Nanobody replacements against a DUF5629 domain-containing protein

A lone arginine stands among the aspartates and glutamates at the binding site on this target, a DUF5629 domain-containing protein from Gammaproteobacteria. It sits on a strand, while the rest of the site takes in acidic helical surfaces and a loop near the C-terminus.

Target sequence: MTTQRYLLDELETADMLEIDGLHAWRFELNENLLDQADLAAEADQPFASEDWVLAVESLDGRTRREWRFSYNAVMEAEPQADGESWRLTTGEGAYQLRCLGAVSASGEDE

Starting nanobody, with residues numbered sequentially along each chain: DVQLQASGGGSVQAGGSLRLSCVASQNNVFKRASGWYRQVPGSQRERVALIYKGKTIYAGSVEGRFTISRDNAKNSIYLQMNNLKPEDSAVYYCRARYGRTYWGQGTQVTVSS

This is the structural model for those sequences.
């Protein structure tokens, strides 16, 4: 049996995040939005939002790079064949994320 | 800003027990992924135990001996450590993910043979 993987679960448990090969020295999840998603799930209701759920900051040499990703973009992220990375697609482009130290977020021990 | 305070470390003989506590300065900090990590000098920090979405996950080396728990009313998580071994000696850190990642300052556990 294969459990559906979600990037959000890996973001919650990750020790470190990389975006397009850059180490994210900080990343943040929008807890207000996640609380709304949790309430919808408890009521067995769908949830979607174009509000940001993930904010990432990194340094590329001396250049500060910042990204914000909507809840929908994060939930629609595609796990890649290497089993380690995720592809996020937005209206502005495609990004590769790696959640270092994350666990299988379903809580399954297999 | 959120602060995590870890306590309960100390020295104990092999086979002994310790109970670690971590209290958060604000409500809801341990609502999501929360856990205990440990680190010996010169090594990477190792995940020991995690609570996430109502489930607990343990490193294989501590499974059956350690138990993580959470008390949301007290804004605290705990690590009950039984049948301690010298290889469990480390600085233990609590961690919470709420918005961003928060770490406690650590508490030393020393297990002598």
């Amino acid at each position: 049996m294969t459990t559906q993987r979600y990037l959000l679960d890996e973001l919650e448990t990750a020790d470190m995040l990389e975006i397009d090969g850059l180490h994210a020295w900080r990343f943040e999840l929008n807890e207000n939005l996640l609380d709304q998603a949790d309430l919808a799930a408890e009521a067995d209701q769908p949830f979607a939002s174009e509000d940001w759920v993930l904010a990432v900051e990194s340094l590329d040499g001396r250049t500060r790079r910042e990204w914000r990703f909507s809840y929908n973009a994060v939930m629609e992220a595609e796990p890649q064949a290497d089993g380690e990375s995720w592809r996020l697609t937005t209206g502005e482009g495609a990004y590769q994320l790696r959640c270092l130290g994350a666990v299988s977020a379903s809580g399954e021990d297999e | 800003d959120v602060q995590l305070q870890a306590s309960g470390g100390g020295s104990v003989q092999a086979g002994g027990s310790l109970r670690l506590s971590c209290v958060a300065s604000q409500n809801n900090v341990f609502k999501r992924a929360s856990g205990w990590y440990r680190q010996v000098p010169g090594s990477q920090r190792e995940r020991v135990a995690l609570i996430y979405k109502g489930k607990t996950i343990y490193a294989g080396s501590v499974e059956g001996r350690f138990t993580i728990s959470r008390d949301n009313a007290k804004n605290s998580i705990y690590l009950q450590m039984n049948n301690l071994k010298p290889e469990d000696s480390a600085v233990y850190y609590c961690r919470a993910r709420y918005g961003r990642t928060y770490w406690g300052q650590g508490t030393q556990v020393t297990v002598s043979s």

All structures and binding outcomes here come from computational prediction, and none is measured. Each variant is made from the best design so far, the incumbent, and compared with it.

Y52L + Y98D, in CDR2 and CDR3, scores far below the starting design. In the starting complex, binder Y52 hydrogen-bonds to target D9 and lies against D9, E12 and T13, while binder Y98 rests on target E31. The variant cannot be placed reliably. Losing the hydrogen bond and setting an aspartate beside a glutamate could both hurt, but their effects cannot be separated.

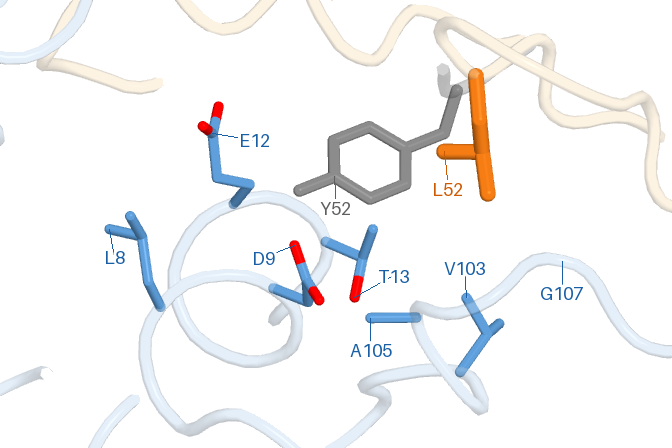
Y52L is overlaid on the earlier pose, with the old side chain in gray, the new one in orange and target residues, including D9, E12 and T13, in blue. Here and below, any dashes link polar atoms that lie close in one sampled model; the discussion ignores those that don't recur across predictions.

Y52V alone is predicted to bind far worse. No dependable pose emerges, but valine has no hydroxyl for target D9 and is probably too short to cover the helix as the tyrosine ring does. The starting design remains the incumbent.

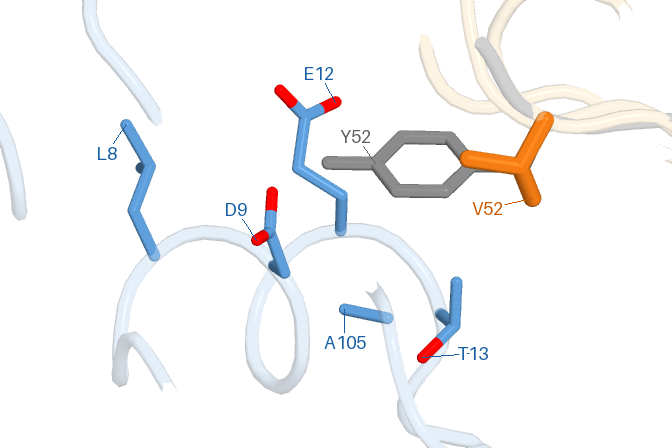
Y52V is overlaid on the earlier pose beside target D9, E12 and T13.

R100F, in CDR3, is predicted to bind better. Binder R100 holds a positive charge close to the site's arginine, target R26, whereas phenylalanine lies along target R26, F27 and E28. The gain plausibly comes from exchanging repulsion for packing, and the replacement is carried forward.

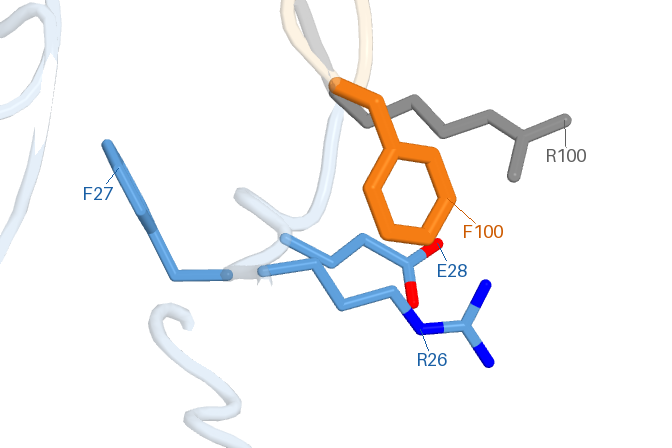
R100F is shown with target R26, F27 and E28.

With R97A + Y98K in CDR3, the modelled interaction gets much weaker. In the incumbent, R97 hydrogen-bonds to the backbone of target F27 and contacts E12, F27 and L29, while binder Y98 covers target E31. Alanine could do little of the arginine's work, but the variant's placement is uncertain, and the lysine may share the blame.

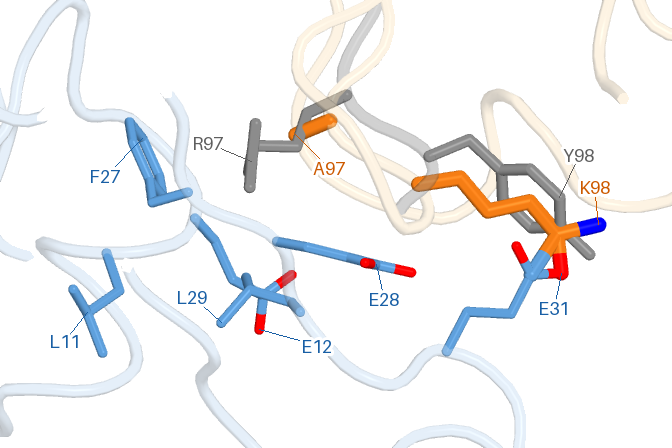
R97A + Y98K is shown with target E12, F27, L29 and E31.

K53T + F100L, in CDR2 and CDR3, scores below the incumbent. Binder position 53 trades a salt bridge with target D9 for a hydrogen bond to E12, and the leucine keeps target R26 and E28 but misses F27. Binder Y52 also loses its hydrogen bond to D9, and binder R32 its packing against target E31 and L34. New contacts from binder A33 and R47 apparently do not compensate, and the looser hold on D9 is one possible cause.

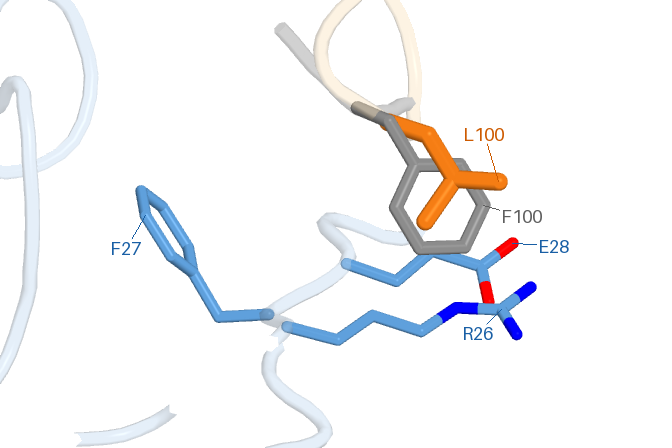
F100L is shown with target R26, F27 and E28.

Y58N, in CDR2, scores about level with the incumbent. Neither side chain makes a lasting contact with the target, which fits the neutral result. The replacement is not kept.

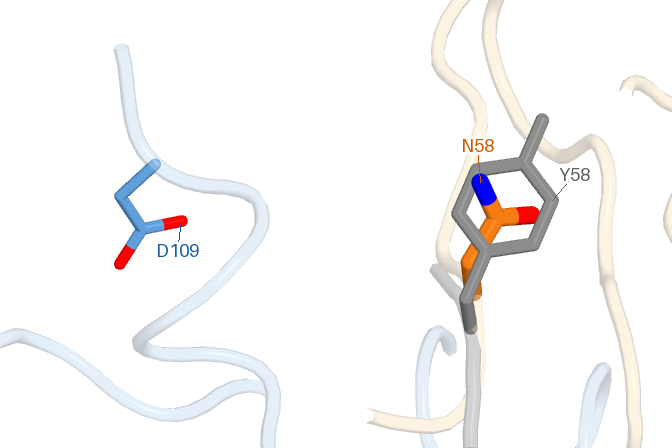
Y58N is shown with target D109.

G99R, in CDR3, is computed to be unfavorable. Binder G99 uses its backbone to hydrogen-bond with target E31 and with the backbone of L29. Arginine retains the L29 bond and adds a salt bridge to target E28, but the bond to E31 disappears, as does the packing of binder R32 against that glutamate. A side chain here may disturb the close fit by more than a matching charge can repay.

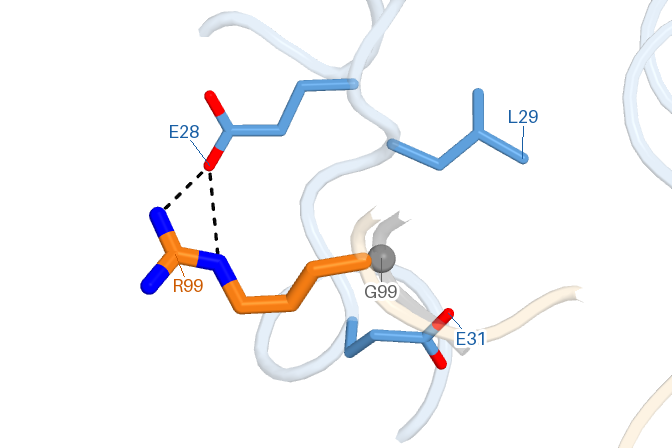
G99R is shown with target E28, L29 and E31.

K55R + F100I, in CDR2 and CDR3, is predicted to bind more tightly. Binder K55 has no stable partner, whereas R55 hydrogen-bonds to the backbone of target S104. The isoleucine contacts target R26 and E28, giving up F27, and the binder's framework R47 gains a salt bridge to target D15 and a hydrogen bond to the T13 backbone. Neither replacement can be credited alone, and both enter the incumbent.

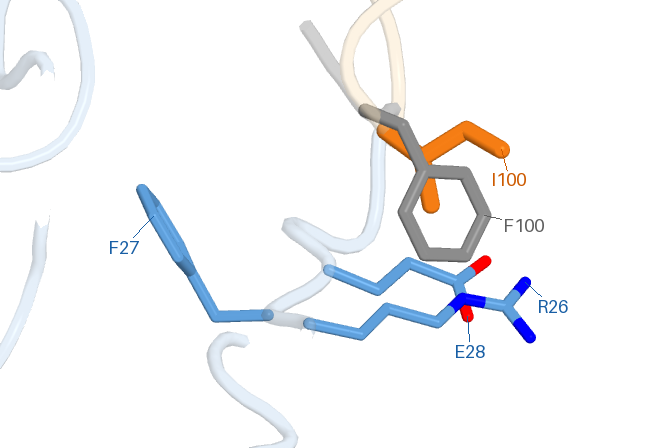
F100I is shown with target R26, F27 and E28.

G99I scores far below this new incumbent. The backbone hydrogen bonds to target L29 and E31 survive, and the isoleucine adds packing against E28 and E31, so the local contacts do not explain the drop. Farther away, binder R47 loses its links to target T13 and D15, suggesting that bulk at position 99 may shift how the nanobody sits.

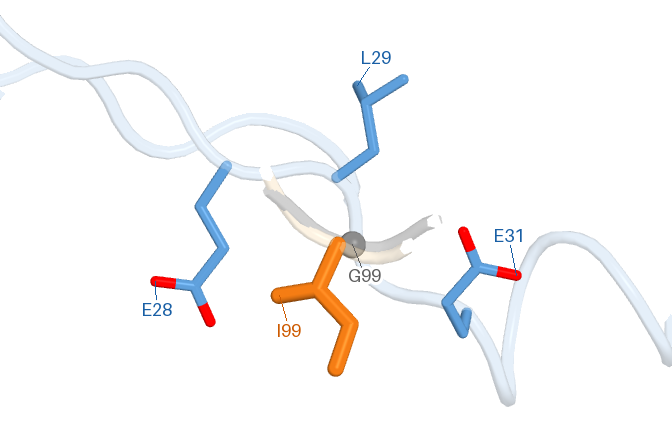
G99I is shown with target E28, L29 and E31.

R32G + G99Y, in CDR1 and CDR3, is predicted to bind far more weakly. Binder R32 forms salt bridges with target E31, D35 and D38 and touches E12 and L34. Glycine removes the charge that complements this acidic helix, while tyrosine adds bulk at position 99. Either could be responsible, and there is no trustworthy pose to inspect.

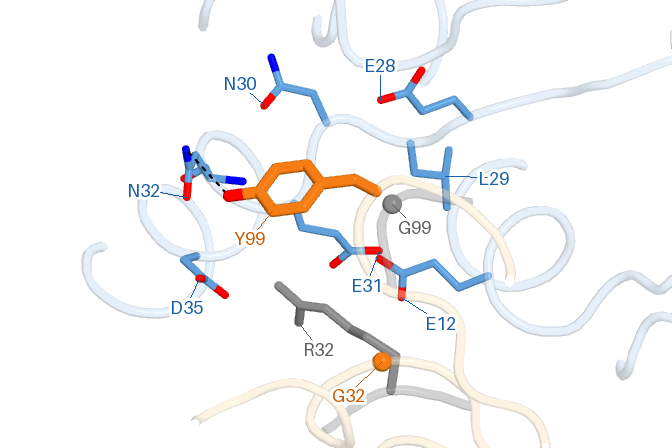
R32G + G99Y is shown with target E12, E28, L29, E31 and D35.

Y52K is computed to be strongly unfavorable. The lysine finds a salt bridge with target E12 but gives up the tyrosine's packing and its hydrogen bond to D9. Binder K53 also loses its salt bridge to D9, and target D15 switches its ionic pairing from binder R47 to R95. Even on this acidic helix, positive charge seems a poor substitute for the ring.

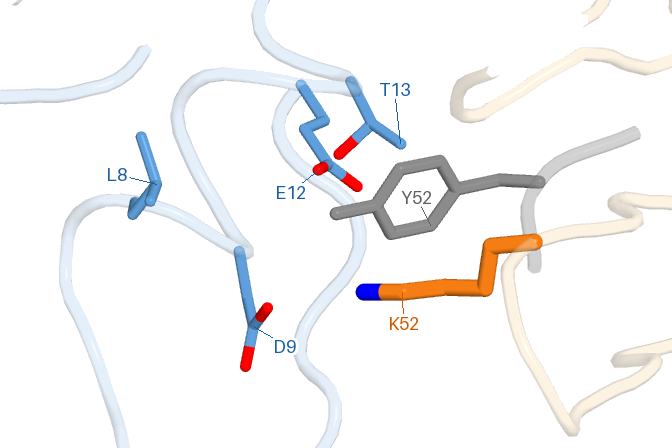
Y52K is shown with target L8, D9, E12 and T13.

For K53Q + R97I, the modelled interaction gets much weaker. The pair removes the charge that meets target D9 and the side chain that hydrogen-bonds to the backbone of target F27. Both losses are plausible causes, though the variant settles into no reliable arrangement.

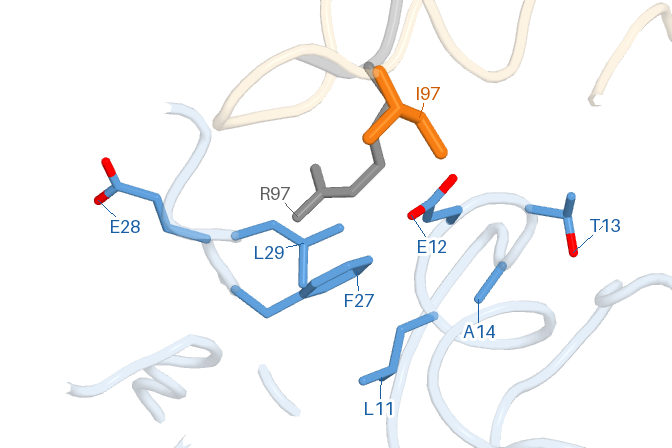
R97I is shown with target E12, F27 and L29.

R97K is predicted to bind worse. Lysine preserves the charge and lies against target E12, F27 and L29, but lacks the hydrogen bond to the F27 backbone. This single replacement suggests that arginine's guanidinium group supplies a reach and bonding geometry that charge alone does not.

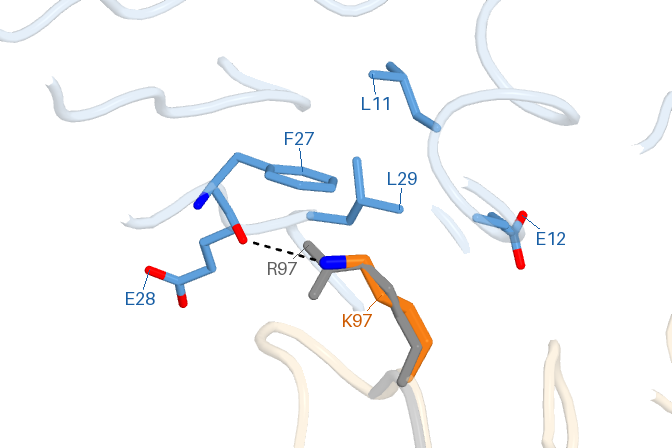
R97K is shown with target E12, F27 and L29.

Y52S + Y98F scores far below the incumbent. Serine only grazes target E12 and T13 and loses D9, whereas phenylalanine rests on target E31 as binder Y98 does. Binder K53 and R55 pick up contacts with target E12 and A105, respectively. Given the single replacements at position 52, the serine is the likelier cause.

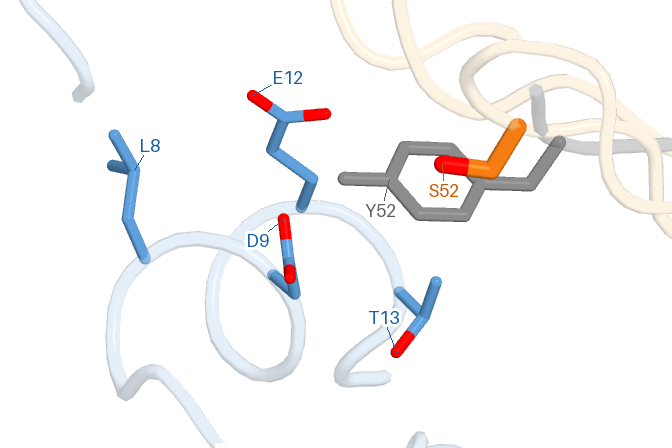
Y52S is shown with target L8, D9, E12 and T13.

R32W + Y52I is predicted to bind far worse. Tryptophan cannot reproduce the arginine's salt bridges to target E31, D35 and D38, and isoleucine lacks the ring and hydroxyl that meet target D9. The complex is too uncertain to interpret, and because changing binder Y52 is costly by itself, the share due to R32W is unknown.

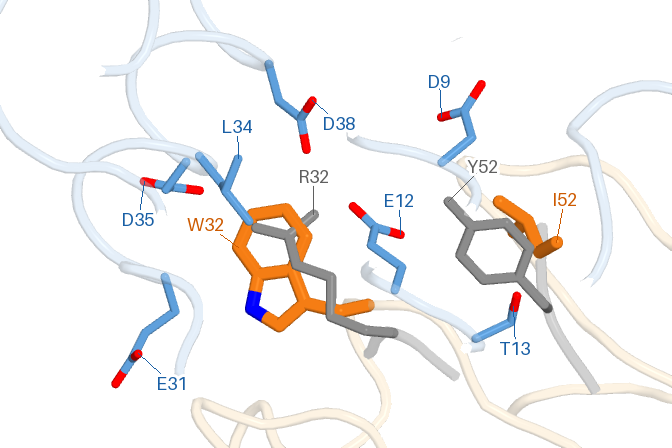
R32W + Y52I is shown with target D9, E12, T13, E31, D35 and D38.

With I57Y, in CDR2, the modelled interaction gets stronger. Both side chains contact target V103 in the C-terminal loop, and binder L50 now meets that valine too, although binder R32 loses touch with target L34. The broader ring may help enclose the hydrophobic valine. This variant becomes the incumbent.

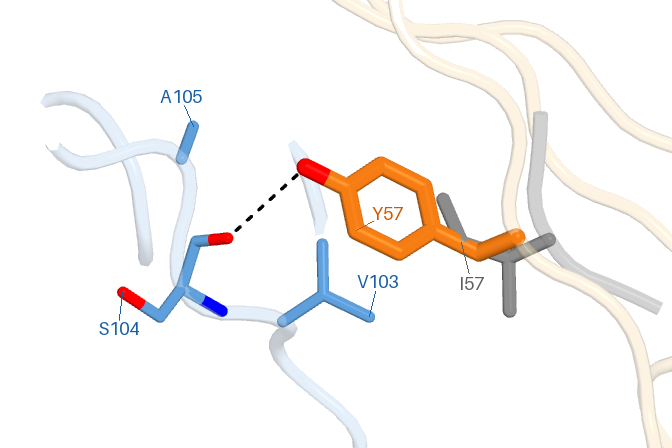
I57Y is shown with target V103, S104 and A105.

Y57T + Y98F is predicted to bind more weakly. Threonine scarcely reaches target V103, and binder L50 loses that contact, while F98 maintains the packing against target E31. Reduced cover of the valine is the likelier explanation, though Y98F is never tested alone. Neither replacement is kept.

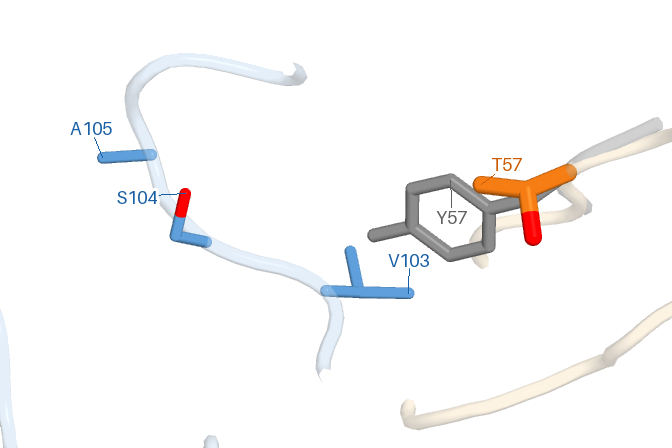
Y57T is shown with target V103, S104 and A105.

The best design overall carries K55R + I57Y + R100I relative to the start. It is predicted to bind far better than the starting nanobody, and its interface is modelled with confidence.

Final sequence: DVQLQASGGGSVQAGGSLRLSCVASQNNVFKRASGWYRQVPGSQRERVALIYKGRTYYAGSVEGRFTISRDNAKNSIYLQMNNLKPEDSAVYYCRARYGITYWGQGTQVTVSS

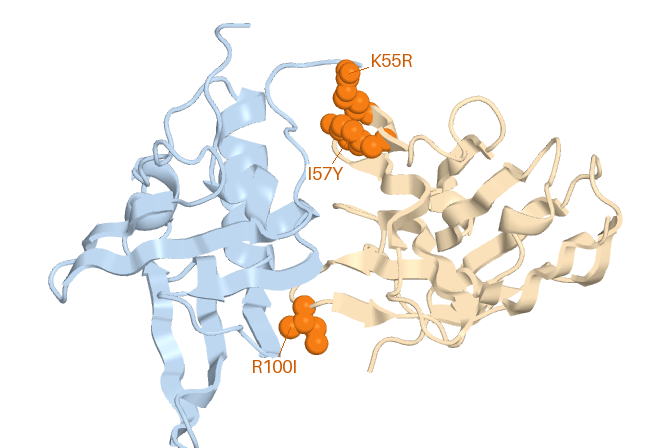
The final complex shows the target in pale blue and the binder in pale orange, with the side chains from K55R + I57Y + R100I as orange spheres.

The predictions favor a binder that meets this acidic site with well-placed positive charges and close packing. The clearest preferences are tyrosine at binder position 52, against target D9, E12 and T13; arginine at 97, bonded to the target F27 backbone; and glycine at 99, paired with the target L29 backbone. Binder K31, R32 and K53 supply salt bridges to the acidic helices, and binder Y37 and R47 hold target D15, although no variant isolates their contributions.

The predictions also favor tyrosine at binder position 57 beside target V103, and a hydrophobic residue such as phenylalanine or isoleucine at 100. Support for binder R55 is less certain, since it arrives with another replacement and its bond to target S104 is absent from the final model. The changes to avoid are replacing binder Y52 or R97, adding bulk at 99, and restoring a positive charge at 100 beside target R26. A new salt bridge does not improve predicted binding in the variants where it costs the tyrosine at 52 or the glycine at 99.